The target is a phage protein from bacteria.

Target sequence: MGLMDLVKKAFLGATDEENRKNKAKMRAIFNESVPNGDDYKLIYCHSEDTTNAVVVKVTKHNNFIVGYKEGEVVVIPVNPDLLDYGKAIIFNRKNESHTDASFGFCKVSNPETTLYFHPITYEPALGGKGKYSVAVTQSSVEVSEFKKFFKKGL

Starting binder sequence: MKKNEKEYIFNIGNYKIIITDDLDEDDLEIEIEAFEGGFPTIYYIEPTKPLRKLLRKLLKKLD

The predicted pose of the binder on its target:
Amino acid sequence: MGLMDLVKKAFLGATDEENRKNKAKMRAIFNESVPNGDDYKLIYCHSEDTTNAVVVKVTKHNNFIVGYKEGEVVVIPVNPDLLDYGKAIIFNRKNESHTDASFGFCKVSNPETTLYFHPITYEPALGGKGKYSVAVTQSSVEVSEFKKFFKKGL
Amino acid sequence: MKKNEKEYIFNIGNYKIIITDDLDEDDLEIEIEAFEGGFPTIYYIEPTKPLRKLLRKLLKKLD
Repeated sequence: MGLMDLVKKAFLGATDEENRKNKAKMRAIFNESVPNGDDYKLIYCHSEDTTNAVVVKVTKHNNFIVGYKEGEVVVIPVNPDLLDYGKAIIFNRKNESHTDASFGFCKVSNPETTLYFHPITYEPALGGKGKYSVAVTQSSVEVSEFKKFFKKGL
Repeated sequence: MKKNEKEYIFNIGNYKIIITDDLDEDDLEIEIEAFEGGFPTIYYIEPTKPLRKLLRKLLKKLD
């Protein structure tokens, strides 16, 4: 592989094969956890939070499969490789849930849980590793629909 | 693995701690993979220079 091919790969994000595999894996996890999972659109999301302490700088990374349909959001916390995941968290009007979107992030909450995240468009090569998210390419149309849904509210 | 890079892996309960020491760039990184409250979480920790020196001394005792 030549240097120009490496530059193209880093600039363009996930390969088509990696993207298909990871999106299929996201769907499989979601459908296993959520009844009638095919009713939901899915977006892979990331959250990071940096704290500076006296002797360390700590960055906390979380990843989510976020499923949405009219009136409901379901969030599944996942590790970056989609090899491990937590329980689905359901947000709808029955549990007093709210959504919102700002430039750069989305928010969903109910009385017990508030989550902030942003949809991944591709993983940048900065920091070099891709370790904190799987390689996924999500189109600008997908991301825009997601943000509009969150801005509209439940 | 790089030529002057050492990796240390500790598994303690539900935590996996990975320490990578890049001797060429004087860079020591700590990653903790956790599953806290149902959330798979990765902590990336960048120690200051004094703490890096201390950690290197301790890690050498394990070699």

All structures and mutation effects here come from computer prediction, not from measurement.

## Round 1

Q: Up, down, or flat: predicted binding after E31Q/I42V/I45T?

A: Down. In the binder's fourth strand, Val42 still meets target Pro80 and Tyr132, and Thr45 still meets target Val56 and Val58, but smaller side chains may cover these hydrophobic surfaces less well. Binder Gln31 loses a marginal contact.

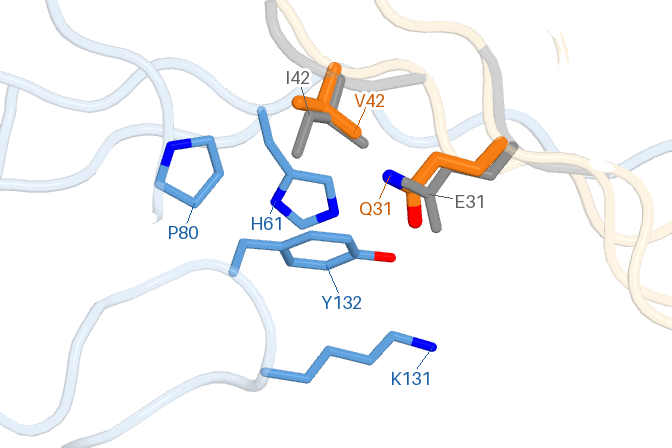
I42V and E31Q near target His61, Pro80, Lys131 and Tyr132, with old side chains gray, new ones orange and target residues blue. Dashes in these pictures mark polar contacts in a single prediction; the text goes by what most predictions agree on, which may be fewer bonds.

## Round 2

Q: How would you characterise the predicted effect of M1L/Y44I/T48N on binding?

A: Favourable: it improves, and this becomes the running best. Binder Ile44 keeps its backbone hydrogen bond to target Thr59 and adds packing against target Tyr132. Its branched side chain suits a strand, though no mutation is tested alone. In the binder's loops, Asn48 retains backbone pairing with target Val55 but drops another hydrogen bond to it, and Leu1 makes no lasting contact.

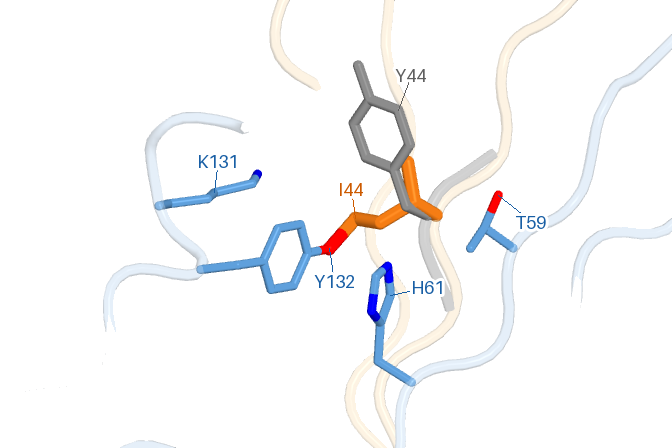
Y44I with target Thr59, His61 and Tyr132.

## Round 3

Q: Is F35N/F39M/T41D/I42F predicted to gain or lose affinity against the running best?

A: It loses a great deal. Binder Phe39 lies against target Phe64, Pro77, Ile89 and Leu115, whereas methionine reaches only Pro77. Binder Asn35 gives up target Tyr85. New hydrogen bonding from Asn35 to target Asp84, a salt bridge from binder Asp41 to target Lys60, and packing of binder Phe42 against target His61 apparently cannot compensate.

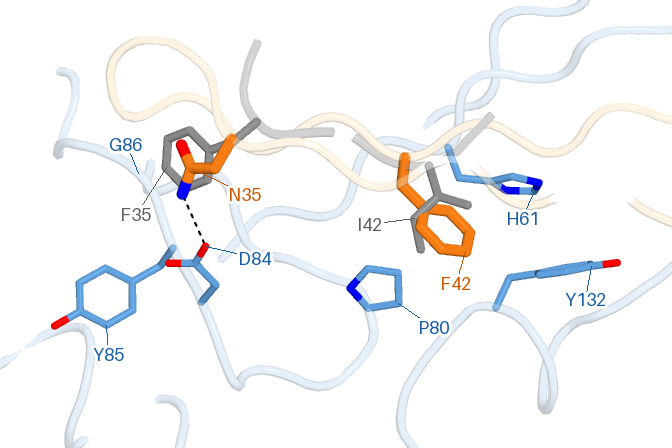
I42F and F35N with target His61, Pro80, Asp84, Tyr85 and Tyr132.

## Round 4

Q: Does N11H/Y15A/F35W/L54I weaken predicted binding?

A: No, it strengthens it, and these mutations join the running best. In the binder's third strand, the larger ring of Trp35 covers target Gly86 as well as Asp84 and Tyr85, while neighbouring Glu36 gains a salt bridge to target Lys60. Tryptophan is a plausible cause, although the other mutations, which make no lasting target contact, could act through the fold.

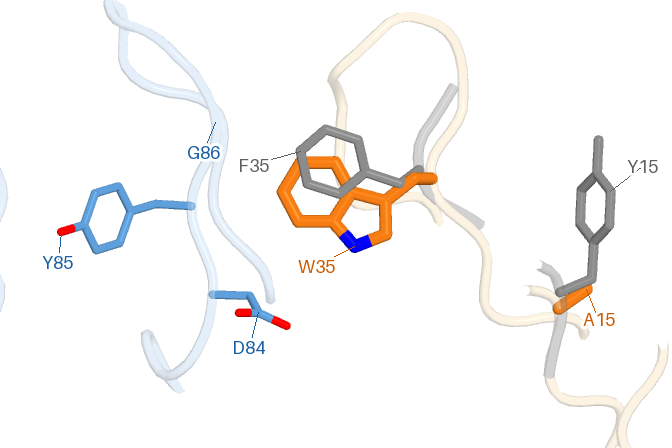
F35W and Y15A, with target Asp84, Tyr85 and Gly86.

## Round 5

Q: Does F39W/I42F/Y43Q/I44L make the modelled association less stable?

A: Yes, much less. Binder Trp39 keeps the same hydrophobic partners, Gln43 stays against target Lys60, and Leu44 touches target Tyr132. However, binder Phe42 leaves target Pro80, and binder Pro40 and Thr41 lose their hydrogen bonds to target Asn62. The bulkier rings may unseat this stretch of strand.

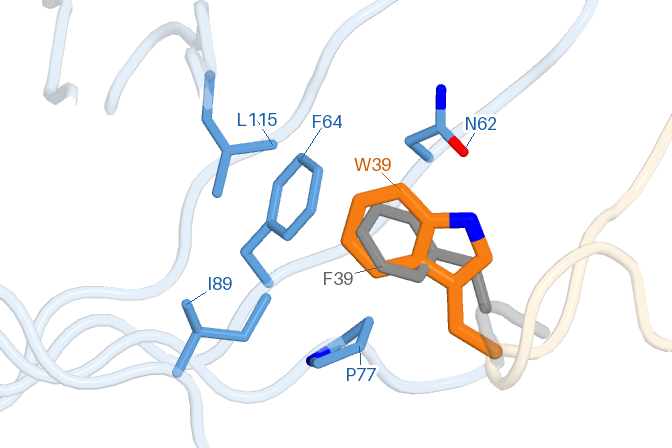
F39W with target Asn62, Phe64, Pro77, Ile89 and Leu115.

## Round 6

Q: Up, down, or flat: predicted binding after A34P/T41M/I42P/P50A?

A: Sharply down. Binder Met41 lacks threonine's hydroxyl and loses the hydrogen bond to target Asn62, while binder Pro42 leaves target Tyr132. Binder positions 34 and 50 make no lasting contact, but Trp35 comes off its target loop entirely, perhaps because the adjacent proline distorts its strand.

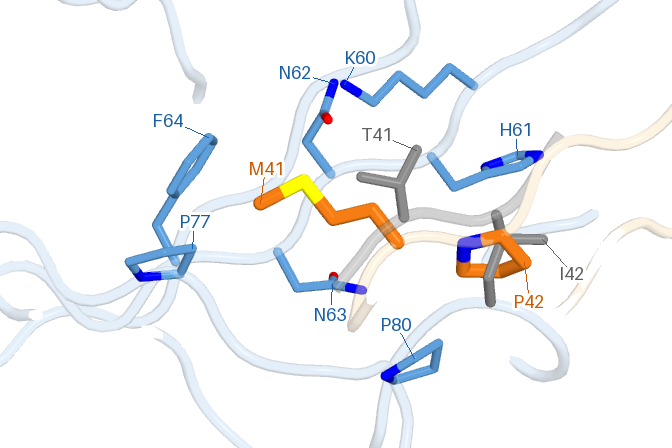
I42P and T41M with target Lys60, His61, Asn62 and Pro80.

## Round 7

Q: What is the predicted effect of E29D/E46I/N48G on binding?

A: Very unfavourable, with no reliable placement of the binder. In the running best, Glu29 forms a salt bridge with target Lys131, Glu46 pairs with and lies against target Lys57, and Asn48 pairs with target Val55. Removing the acid beside Lys57 and adding a flexible glycine may loosen that end of the pairing.

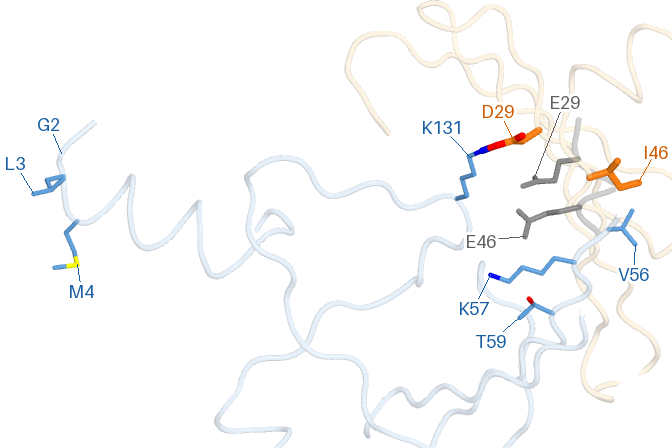
E46I and E29D with target Val56, Lys57 and Lys131.

## Round 8

Q: Should G38W/F39A/Y43W/E46G gain or lose affinity, by prediction?

A: It loses heavily, and its docking is uncertain. Binder Ala39 is probably too small for the hydrophobic patch, and Gly46 offers target Lys57 no side chain. Tryptophans also add bulk at binder loop position 38 and at position 43, previously against target Lys60. Any of these could contribute.

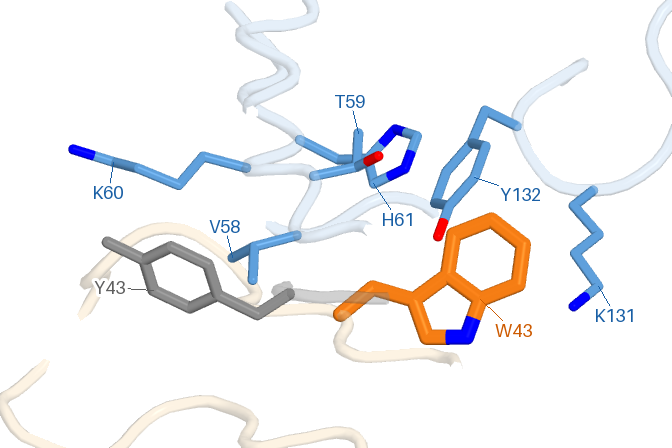
Y43W with target Val58, Thr59, Lys60 and His61.

## Round 9

Q: Is I44T/E46M/N48P expected to weaken binding?

A: Yes, greatly, and no dependable binding arrangement emerges. The original binder residues pair through their backbones with target Thr59, Lys57 and Val55, respectively. Methionine removes the charge beside Lys57, and proline cannot donate a backbone hydrogen bond, so either might undo the pairing.

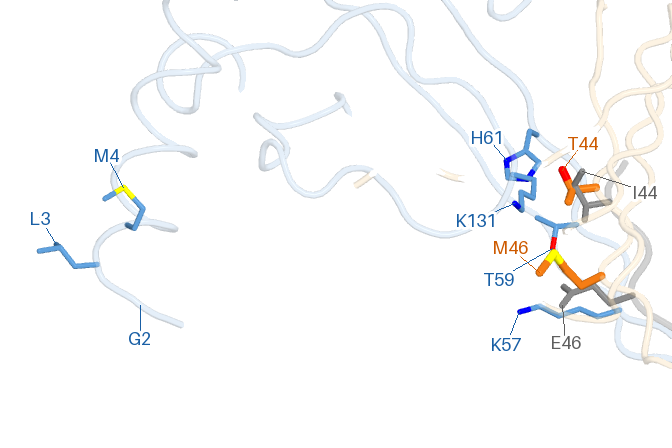
I44T and E46M with target Lys57, Thr59 and His61.

## Round 10

Q: Does K2R/P40E/I45M make the modelled association less stable?

A: Yes. Binder Pro40 rests against target Pro77, Val78 and Asn79, but glutamate keeps only Asn79 of these, suggesting the compact ring fits better. The binder's Glu36 also loses its salt bridge, although Trp35 picks up target Pro77 and Val78. Binder Met45 keeps the same partners, and Arg2 has none.

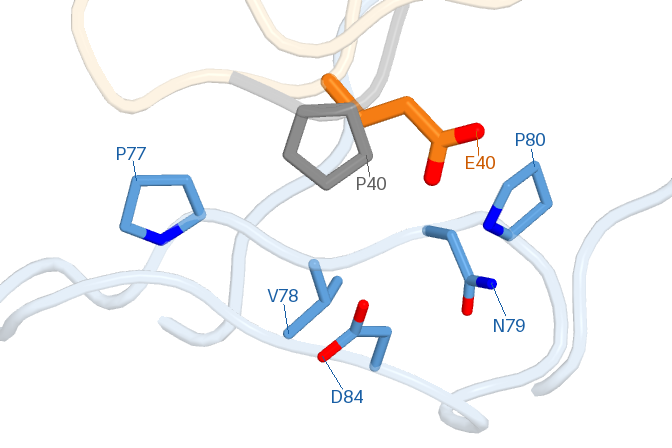
P40E with target Pro77, Val78 and Asn79.

## Round 11

Q: Up, down, or flat: predicted binding after E31W/P40K/I42T/I44Y?

A: Down. Binder Trp31 gains packing on target Gly128, Lys131 and Tyr132, and binder Tyr44 on target Thr59. Yet binder Lys40 loses target Pro77, and binder Thr42 loses target Pro80. These polar replacements may cost more than the added rings provide.

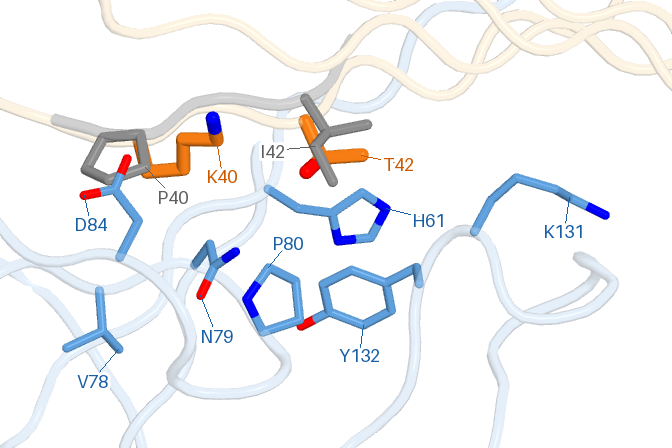
P40K and I42T with target Val78, Asn79, Pro80 and Tyr132.

## Round 12

Q: How would you characterise the predicted effect of E29A/I42L/I45V/L51D?

A: Strongly unfavourable. Binder Leu42 trades packing on target Pro80 for His61, binder Val45 no longer reaches target Val56, and Asp51, in the binder's helix, only grazes target Val55. Binder Ala29 also loses its salt bridge. Thinner hydrophobic cover along the target strand is a likely contributor.

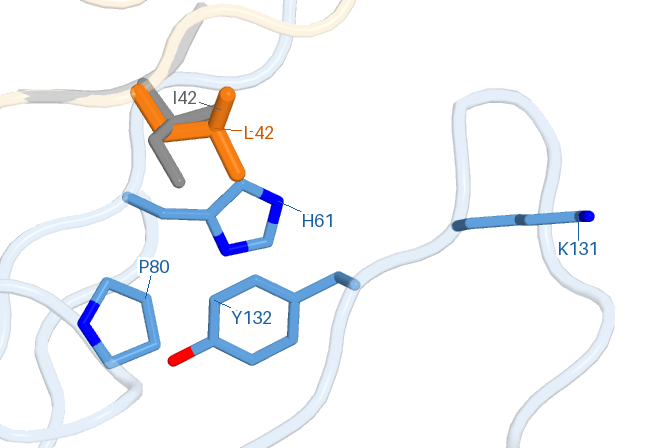
I42L with target His61, Pro80 and Tyr132.

## Round 13

Q: Is E31S/I42L/P47Y predicted to gain or lose affinity against the running best?

A: It loses affinity. Binder Leu42 again misses target Pro80, suggesting that shape matters here as well as hydrophobicity. Binder Tyr47 settles against target Val56 while Ile45 loses that contact, and Ser31 gives up a faint touch on target Lys131.

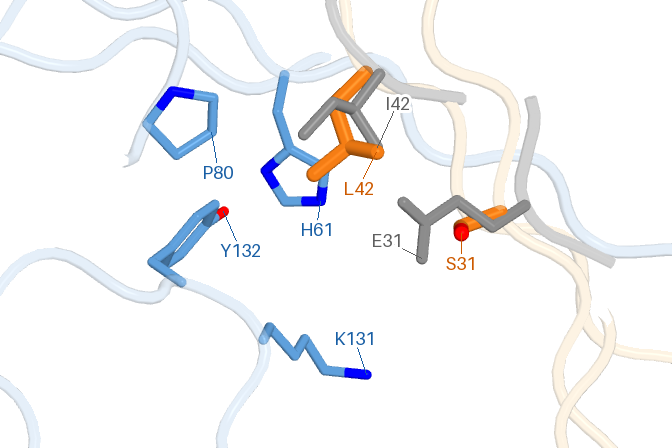
I42L and E31S with target His61, Pro80, Lys131 and Tyr132.

## Round 14

Q: Does E29A/T41R/E46I weaken predicted binding?

A: Yes, severely, leaving the binder's position unresolved. The mutations remove acids beside target Lys131 and Lys57, and replace the threonine that bonds to target Asn62 with a positive charge near target Lys60. A poorer charge match to this lysine-rich face is one possible explanation.

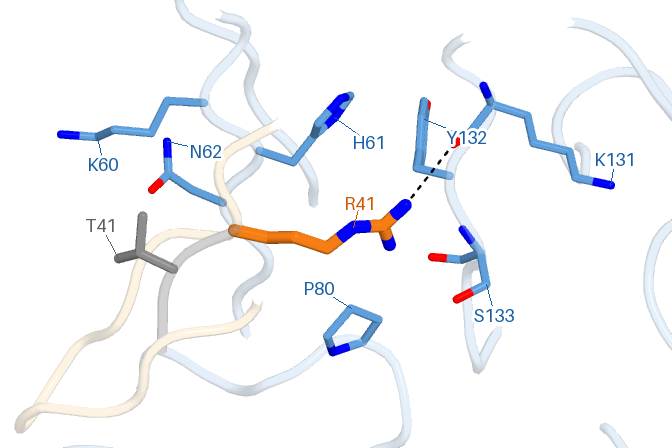
T41R with target Lys60, His61 and Asn62.

## Round 15

Q: Does K2H/E29M/Y43F/I44T make the modelled association less stable?

A: No, stability is about the same, and the running best stands. Binder Phe43 still lies against target Lys60, and binder Thr44 adds a hydrogen bond to target His61 and packing on Tyr132. These gains may offset the loss of binder Glu29's salt bridge and Pro40's backbone bond to target Asn62. Binder His2 makes no lasting contact.

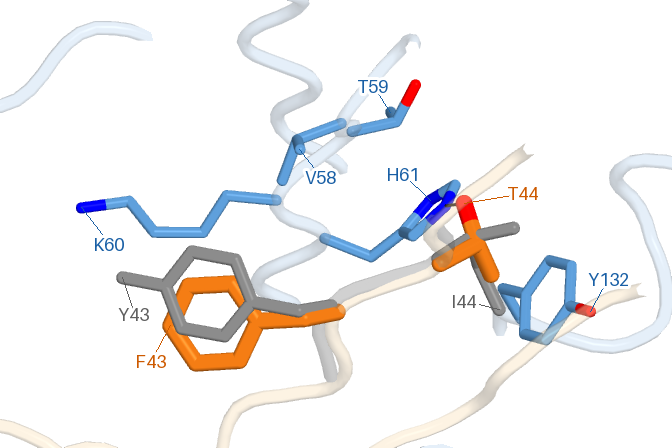
I44T and Y43F with target Thr59, Lys60, His61 and Tyr132.

## Round 16

Q: Up, down, or flat: predicted binding after K2L/E36A/P40V/I44F?

A: Far down, with no trustworthy complex to inspect. Binder Ala36 cannot form the salt bridge to target Lys60, Val40 replaces the proline against target Pro77, and Phe44 adds bulk to the paired strand. Binder position 2 had no lasting contact. The cause remains open.

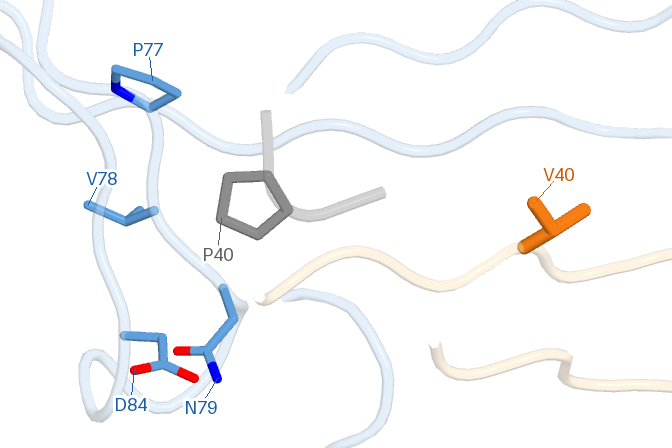
P40V, with the variant laid onto the earlier design's pose, beside target Pro77, Val78 and Asn79.

## What the target wants

The best design overall comes from round 4 and carries M1L/N11H/Y15A/F35W/Y44I/T48N/L54I. It is predicted to bind far better than the start, with a confidently modelled interface.

Final binder sequence: LKKNEKEYIFHIGNAKIIITDDLDEDDLEIEIEAWEGGFPTIYIIEPNKPLRKILRKLLKKLD

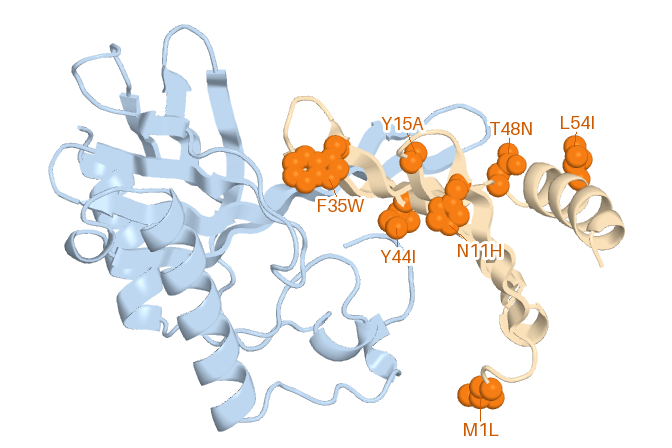
The final complex, with the target pale blue, the binder pale orange and side chains that differ from the start as orange spheres.

The predictions favour a binder strand whose backbone pairs with target Val55, Lys57, Thr59 and His61. Since mutations always come in groups, individual side-chain preferences are inferences.

For packing, they favour binder Phe39 on the target's Phe64/Pro77/Ile89/Leu115 patch, Trp35 over target Asp84 to Gly86, and Pro40 against target Pro77 to Asn79. Isoleucine suits binder position 42, by target Pro80 and Tyr132, and position 45, by target Val56 and Val58, with binder Leu51 covering target Val55.

Among polar contacts, they favour binder Thr41 by target Asn62, Glu36 by target Lys60 and Glu46 by target Lys57. Every variant replacing Glu46 loses a reliable binding arrangement, whereas binder Glu29's salt bridge appears expendable. Tyrosine or phenylalanine seems acceptable at binder position 43, and isoleucine or threonine at 44.

The predictions argue against resizing binder residues 39 and 42, introducing proline or glycine along the paired strand, and placing charge against the target's hydrophobic patches.